# Substitutions in a minibinder against Marinobacter glutathione S-transferase

This site on glutathione S-transferase from Marinobacter asks a binder to cover greasy helical surfaces while also satisfying polar side chains and exposed loop backbone. The starting design was a helical minibinder of 79 residues. Every structure and every effect on binding described here was computed, and none was measured.

Target sequence: MILDCNDILMEITNYNGTVMWDQDSWSEFRTRRLADWMIIFEKTGQAHLLKPNEGYLLGSRLTVADIATAALFGTLVYSFPELAADLEHNAPRVSGLCQRVEDRPSIRSFLEGQRKELGKAYCGGQIERSLRDVIQ

Starting binder: NVSGNNFVRPLLNVYIMIKLDLEENGDDNKDILRAVADEVEKGYKKYIRFLRKAGFDDEAEEVKDFMKKELKKIRKSLS

Folding the sequences together gives this model.
Amino acid sequence: MILDCNDILMEITNYNGTVMWDQDSWSEFRTRRLADWMIIFEKTGQAHLLKPNEGYLLGSRLTVADIATAALFGTLVYSFPELAADLEHNAPRVSGLCQRVEDRPSIRSFLEGQRKELGKAYCGGQIERSLRDVIQ
Amino acid sequence: NVSGNNFVRPLLNVYIMIKLDLEENGDDNKDILRAVADEVEKGYKKYIRFLRKAGFDDEAEEVKDFMKKELKKIRKSLS
């Protein structure tokens, strides 16, 4: 799970082996690779009876996998609000899971503080700027 | 600040959020936190290699320094 999250994060940072996003590479990544990752997590949750408003990725109990999932997709859609609709469309159960994890008291307090300090920053620099130039 | 040198934000968040949830539940499982810190370090090392391969050597050094600082704090708390 954590390794899968790491692989997704590297693809978001450098999908085609280039540093800079353009419209074509972003459109392909968003509609293929990112969507496929969202669907993989959604199907994993469905196999363990995850529902939009209850349950967890690997069963009826919260695990490290749920927290890692929220750190991946929850942080991603906060930094890039344009992707929130993508997550809801491709992975509605995972979207609900991320919200429930982020609403846990200590996690919510941390995220509120981080968002106040960092805004929507993701990785910064020229890579993030190239993405923000094309994302909508 | 948090320009292109800071991290991949979800990577560090994985560690922090897991640590906070364990602490809230009174769970002192440092073995889990060490395993997560190892994975976070691997992720940052991959990002540093990517930046160097792409010719962003200054950014790679900034990320390396940030990673070392954050992992030092993490590993000290787990000693």

## 1. V8→S

V8→S was predicted to leave the complex about as stable as before. Valine, in the binder's loop before helix 1, had rested against target L9, whereas serine only grazed L9 and Y122. The valine contact appeared dispensable, and the starting design remained the running best.

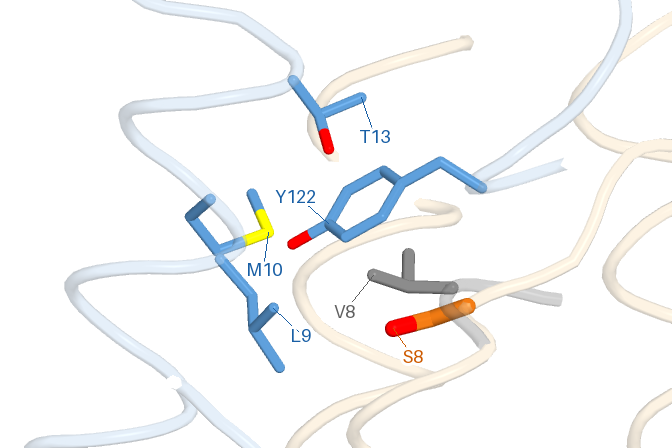
V8→S near target L9, M10, T13 and Y122, with the old side chain gray, the new one orange and target residues blue. These views use one predicted model apiece and draw its polar contacts as dashes; the discussion ignores those that don't recur across predictions.

## 2. F50→I

F50→I was predicted to stabilize the complex and became the running best. On binder helix 2, phenylalanine had covered target N14, T18 and V19, while isoleucine lay against T13 and N14. Binder Y47, F56 and E59 gained contacts with target C123, M20 and G125 respectively, although F56 left V19. The smaller hydrophobic side chain may have let its neighbors settle against the target's loops.

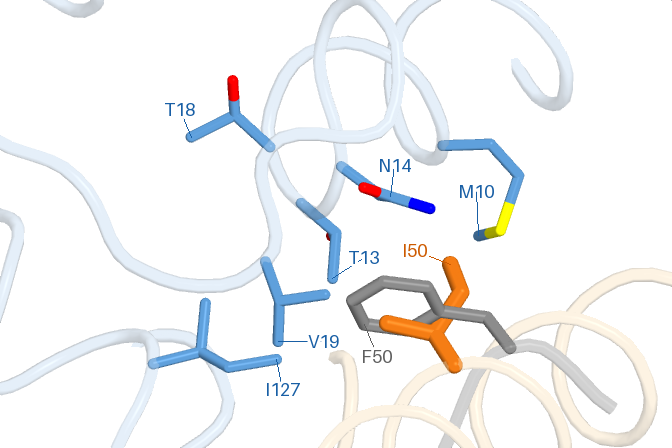
F50→I beside target T13, N14, T18 and V19.

## 3. L20→W

L20→W was expected to hurt binding and was dropped. Leucine on binder helix 1 had contacted target S106, I107 and F110. Tryptophan gained a backbone hydrogen bond to S106 but lost I107, and binder E59 lost its contacts with target G125 and Q126. The rigid ring probably fitted this patch less well than leucine.

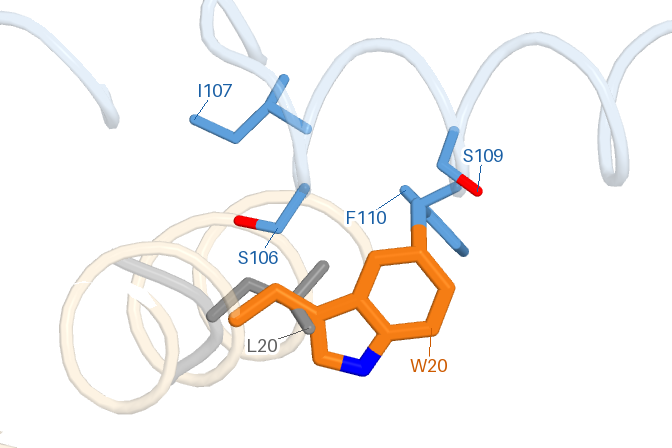
L20→W beside target S106, I107 and F110.

## 4. N6→Y

N6→Y made no appreciable difference to predicted stability and was not kept. The binder's loop asparagine had only brushed target L118 and C123, while tyrosine lay against L118, A121 and G124. Covering more of this surface brought no evident benefit.

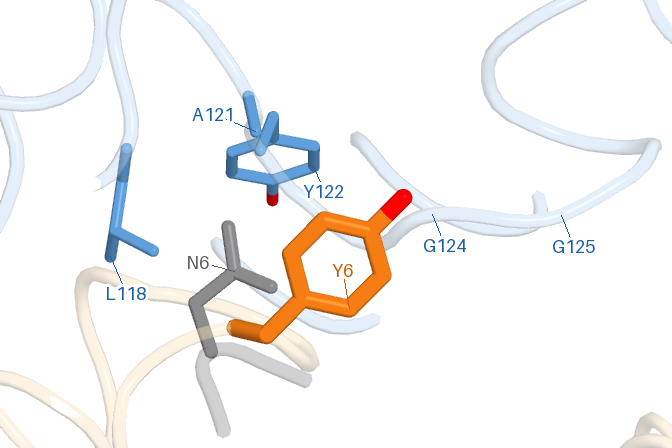
N6→Y near target L118, A121 and G124.

## 5. L20→D + E59→R

L20→D + E59→R was predicted to destabilize the complex severely and was discarded. Aspartate gave up leucine's packing, leaving only a backbone hydrogen bond to target S106. On binder helix 3, arginine replaced glutamate's G125 contact and Q126 backbone hydrogen bond with bonds to the backbone of target C123 and G124. A charge beside nonpolar I107 and F110 was plausibly costly, but either substitution could have contributed.

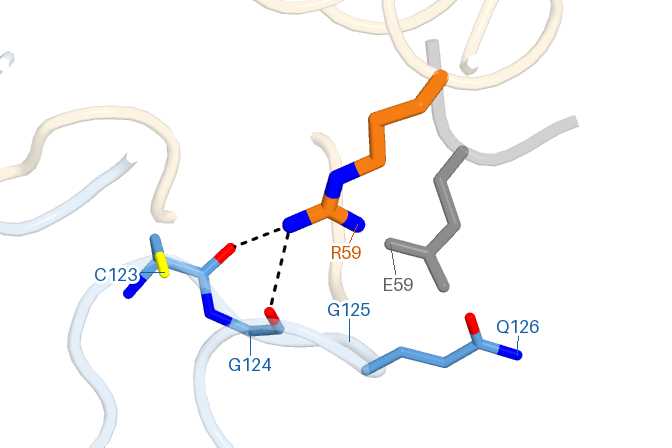
E59→R beside target C123, G124, G125 and Q126.

## 6. F7→P + I18→S

F7→P + I18→S was expected neither to help nor to hurt, so the running best stood. Both phenylalanine and proline sat at the fringe of the target loop around C123. On helix 1, serine retained only a trace of isoleucine's contact with target V64 and I67, and binder N13 lost its hydrogen bond to target T75. Neither loss seemed decisive.

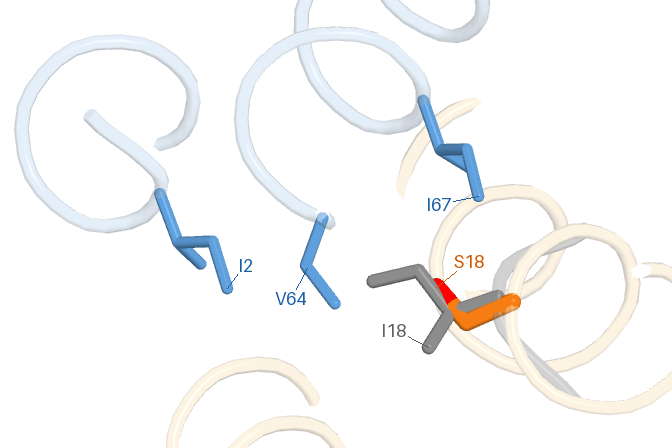
I18→S near target V64 and I67.

## 7. L11→Y + M17→W

L11→Y + M17→W, both in helix 1, was expected to hurt binding badly and was rejected. Tyrosine kept leucine's contact with target L9 and added a hydrogen bond to T13. Methionine had nestled among target I67, A70, A71, I107 and F110; tryptophan lost I67 and reached V101, E102 and L111. Binder R9 also stopped packing against target T75 and Y122. The added bulk may have shifted the helix, though neither substitution was tested alone.

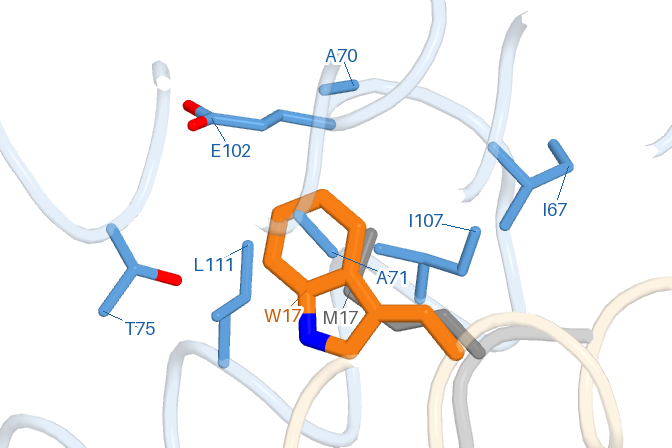
M17→W among target I67, A70, A71, E102, I107 and L111.

## 8. N6→A

N6→A left predicted stability essentially unchanged and was not adopted. Alanine touched target A121 and Y122, replacing asparagine's faint contacts with L118 and C123. Binder E59 lost its hold on target G125 and Q126, suggesting that those contacts were not essential.

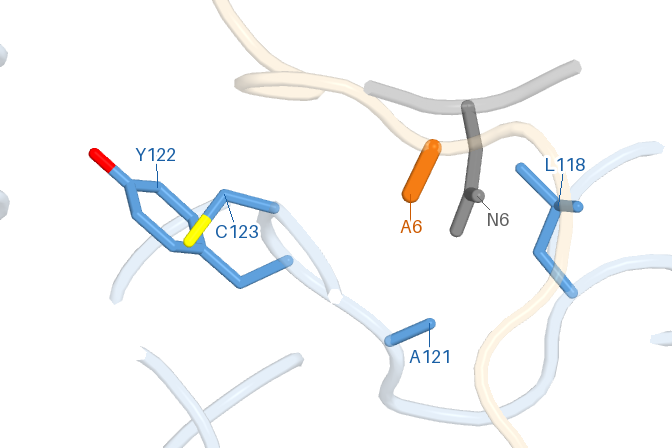
N6→A near target L118, A121, Y122 and C123.

## 9. V8→L

V8→L was expected to have little effect, and the running best was retained. Valine had skimmed target Y122 and C123, while the longer leucine made firmer contact with Y122. Binder Y47 lost target C123, so the exchanges may have balanced out.

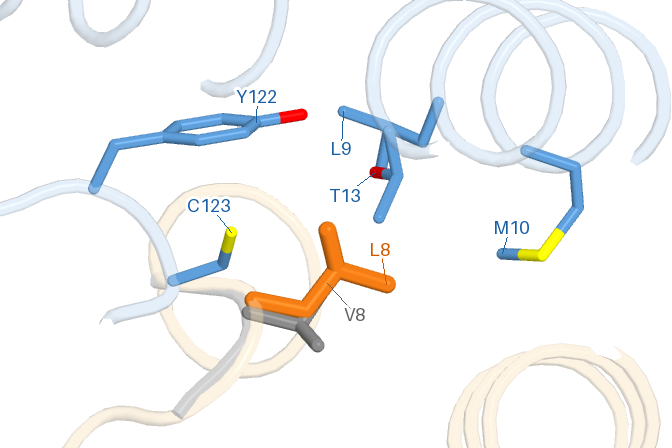
V8→L near target L9, Y122 and C123.

## 10. N6→S + V8→L

N6→S + V8→L was predicted to be about as stable as the running best and was set aside. Serine met target A121 instead of brushing L118 and C123. Leucine, like valine, made only light contacts, now extending to target L9, M10 and T13. This binder loop seemed to accommodate several arrangements.

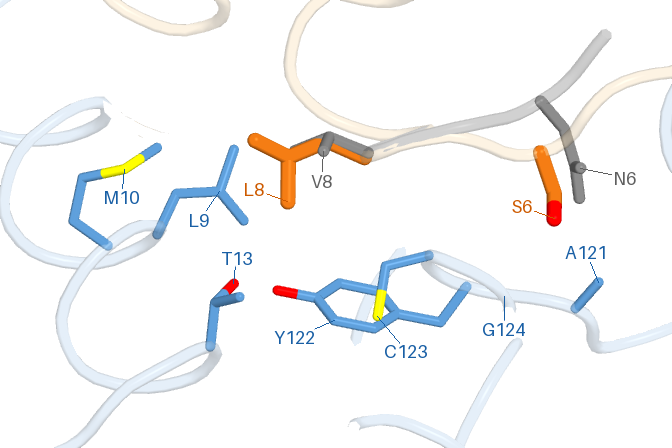
N6→S + V8→L near target L9, M10, T13, A121 and Y122.

## 11. N13→D + L20→F

N13→D + L20→F was predicted to destabilize the complex and was not carried forward. On helix 1, aspartate kept asparagine's F110 contact and Q114 hydrogen bond but lost the bond to target T75. Phenylalanine retained F110 and formed a backbone bond to S106, but lost leucine's packing with S106 and I107. Binder R9 also lost target Q114. Either the new charge or the ring could have been responsible.

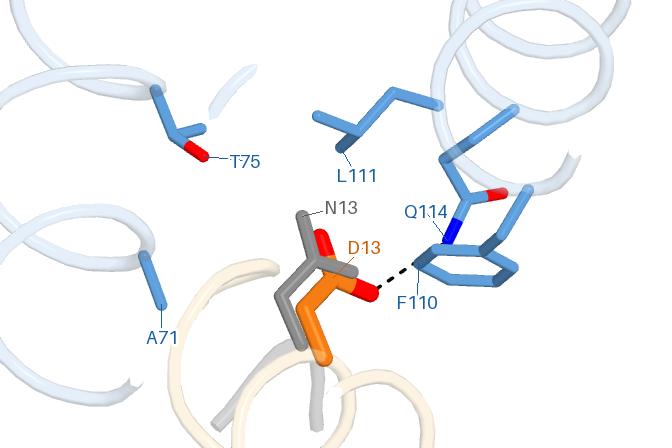
N13→D beside target T75, F110 and Q114.

## 12. N6→L + E24→V

N6→L + E24→V was expected to hurt binding, leaving the running best in place. Leucine lay against target L118 and A121, where asparagine had made little contact. On helix 1, valine could not reproduce glutamate's hydrogen bond to target S106. Because position 6 had tolerated other residues, that lost bond was the likelier cause, though it was not isolated.

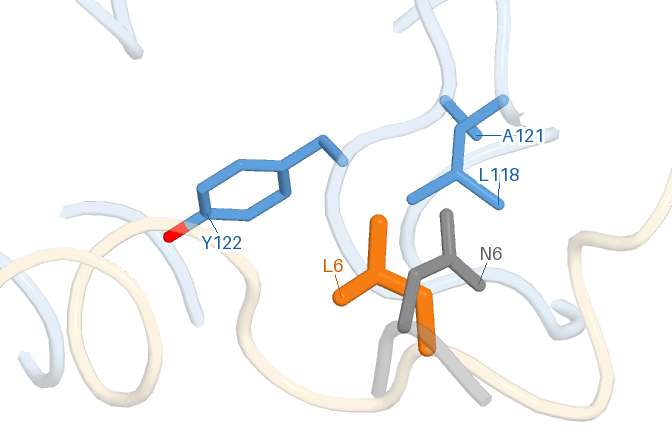
N6→L near target L118, A121 and Y122.

## 13. V8→L + V14→N

V8→L + V14→N was predicted to stabilize the complex and became the running best. Leucine moved from valine's marginal position by target Y122 and C123 onto L9, M10 and T13. On helix 1, asparagine kept valine's contact with target A68 but lost A71, while binder Y47 gained a hydrogen bond to the backbone of target C123. Since V8→L alone had been neutral, the gain probably required V14→N, alone or in combination. The local contacts did not explain why a polar residue suited this spot.

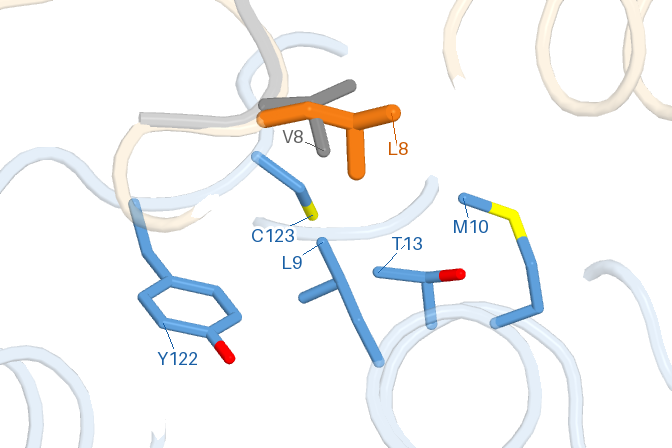
V8→L near target L9, M10, T13 and Y122.

## 14. E39→V + R49→K

E39→V + R49→K, both in helix 2, produced no clear change in predicted stability and was not kept. Valine removed a negative charge near target D4, contacted I2 and L3, and preserved the backbone hydrogen bond to target N6. Neither residue at position 49 engaged the target consistently. Relieving the apparent repulsion brought no evident reward.

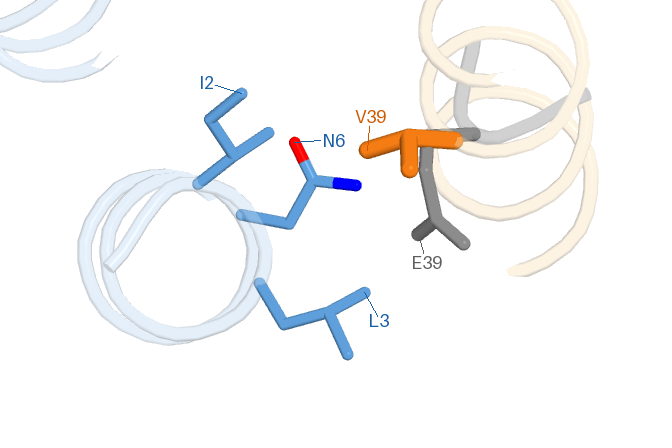
E39→V beside target I2, L3 and N6.

## 15. N14→S

N14→S was expected to be roughly neutral, so asparagine stayed. Binder N14 had rested on target A68, whereas serine only grazed A68 and A71. Close packing at this position was apparently unnecessary.

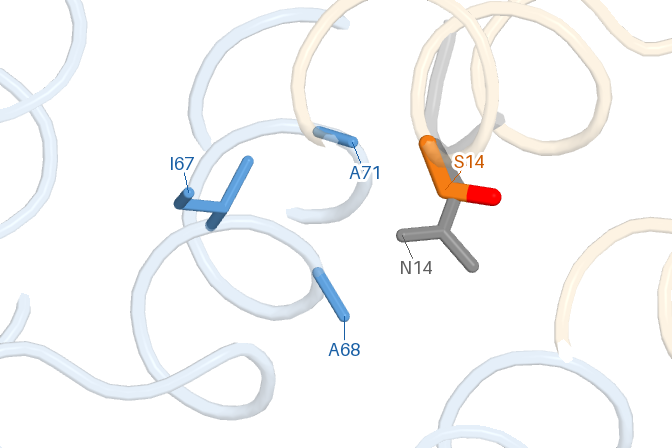
Binder N14→S near target A68 and A71.

## 16. L11→M + E59→L

L11→M + E59→L was predicted to destabilize the complex and was dropped. Methionine firmed up leucine's faint contacts with target N6 and L9. Leucine at position 59 lost glutamate's G125 contact and Q126 backbone bond, merely brushing I127, and binder Y47 lost its bond to target C123. A nonpolar side chain may have suited this exposed backbone poorly, but the pairing left the cause open.

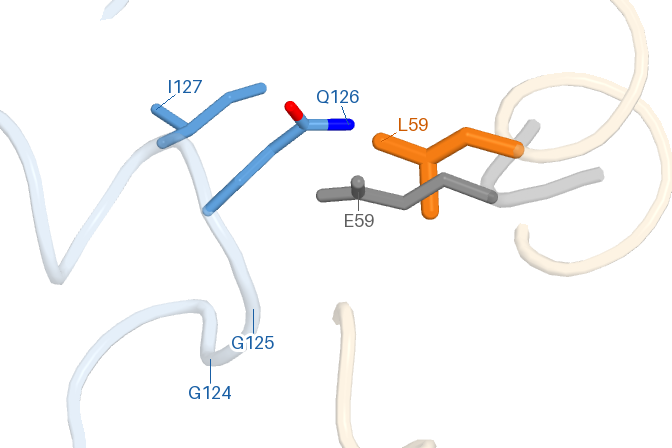
E59→L near target G125, Q126 and I127.

## What this target wants from a binder

The best design overall was variant 13, which carried V8→L + V14→N + F50→I and was predicted to form a more stable complex than the start.

Final binder: NVSGNNFLRPLLNNYIMIKLDLEENGDDNKDILRAVADEVEKGYKKYIRILRKAGFDDEAEEVKDFMKKELKKIRKSLS

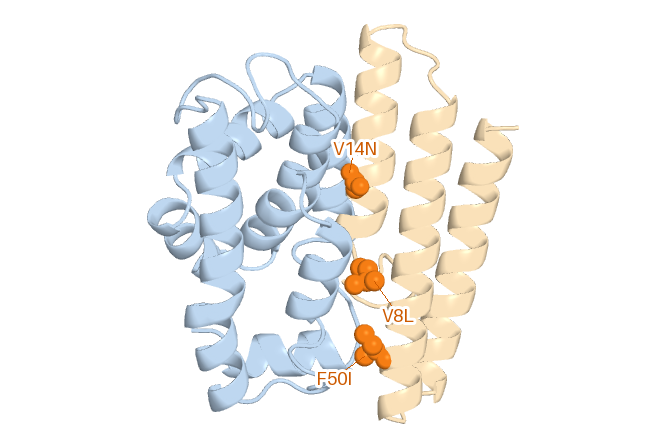
The final complex, with the target pale blue, the binder pale orange and side chains that differ from the start as orange spheres.

The predictions favored an interface built on binder helix 1, with aliphatic M17 and L20 against the hydrophobic patch around target I107 and F110. Polar residues flanked it: binder N13 bonded to target Q114, and E24 to S106. Binder R9 engaged target Q114 and the G119–Y122 backbone, and binder D21 formed a salt bridge with target R104, although neither was varied.

On helix 2, the predictions preferred isoleucine to phenylalanine at position 50. They also favored L8 together with a small polar residue at 14, where asparagine and serine performed alike. Binder positions 6, 7, 18, 39 and 49 tolerated the changes tried.

The clearest thing to avoid was tryptophan at 20, and every replacement of L20 lost contact with target I107. Evidence from paired substitutions also argued, less firmly, against aspartate or phenylalanine at 20, tryptophan at 17, aspartate at 13, larger residues at 11, and replacing the glutamates at 24 and 59.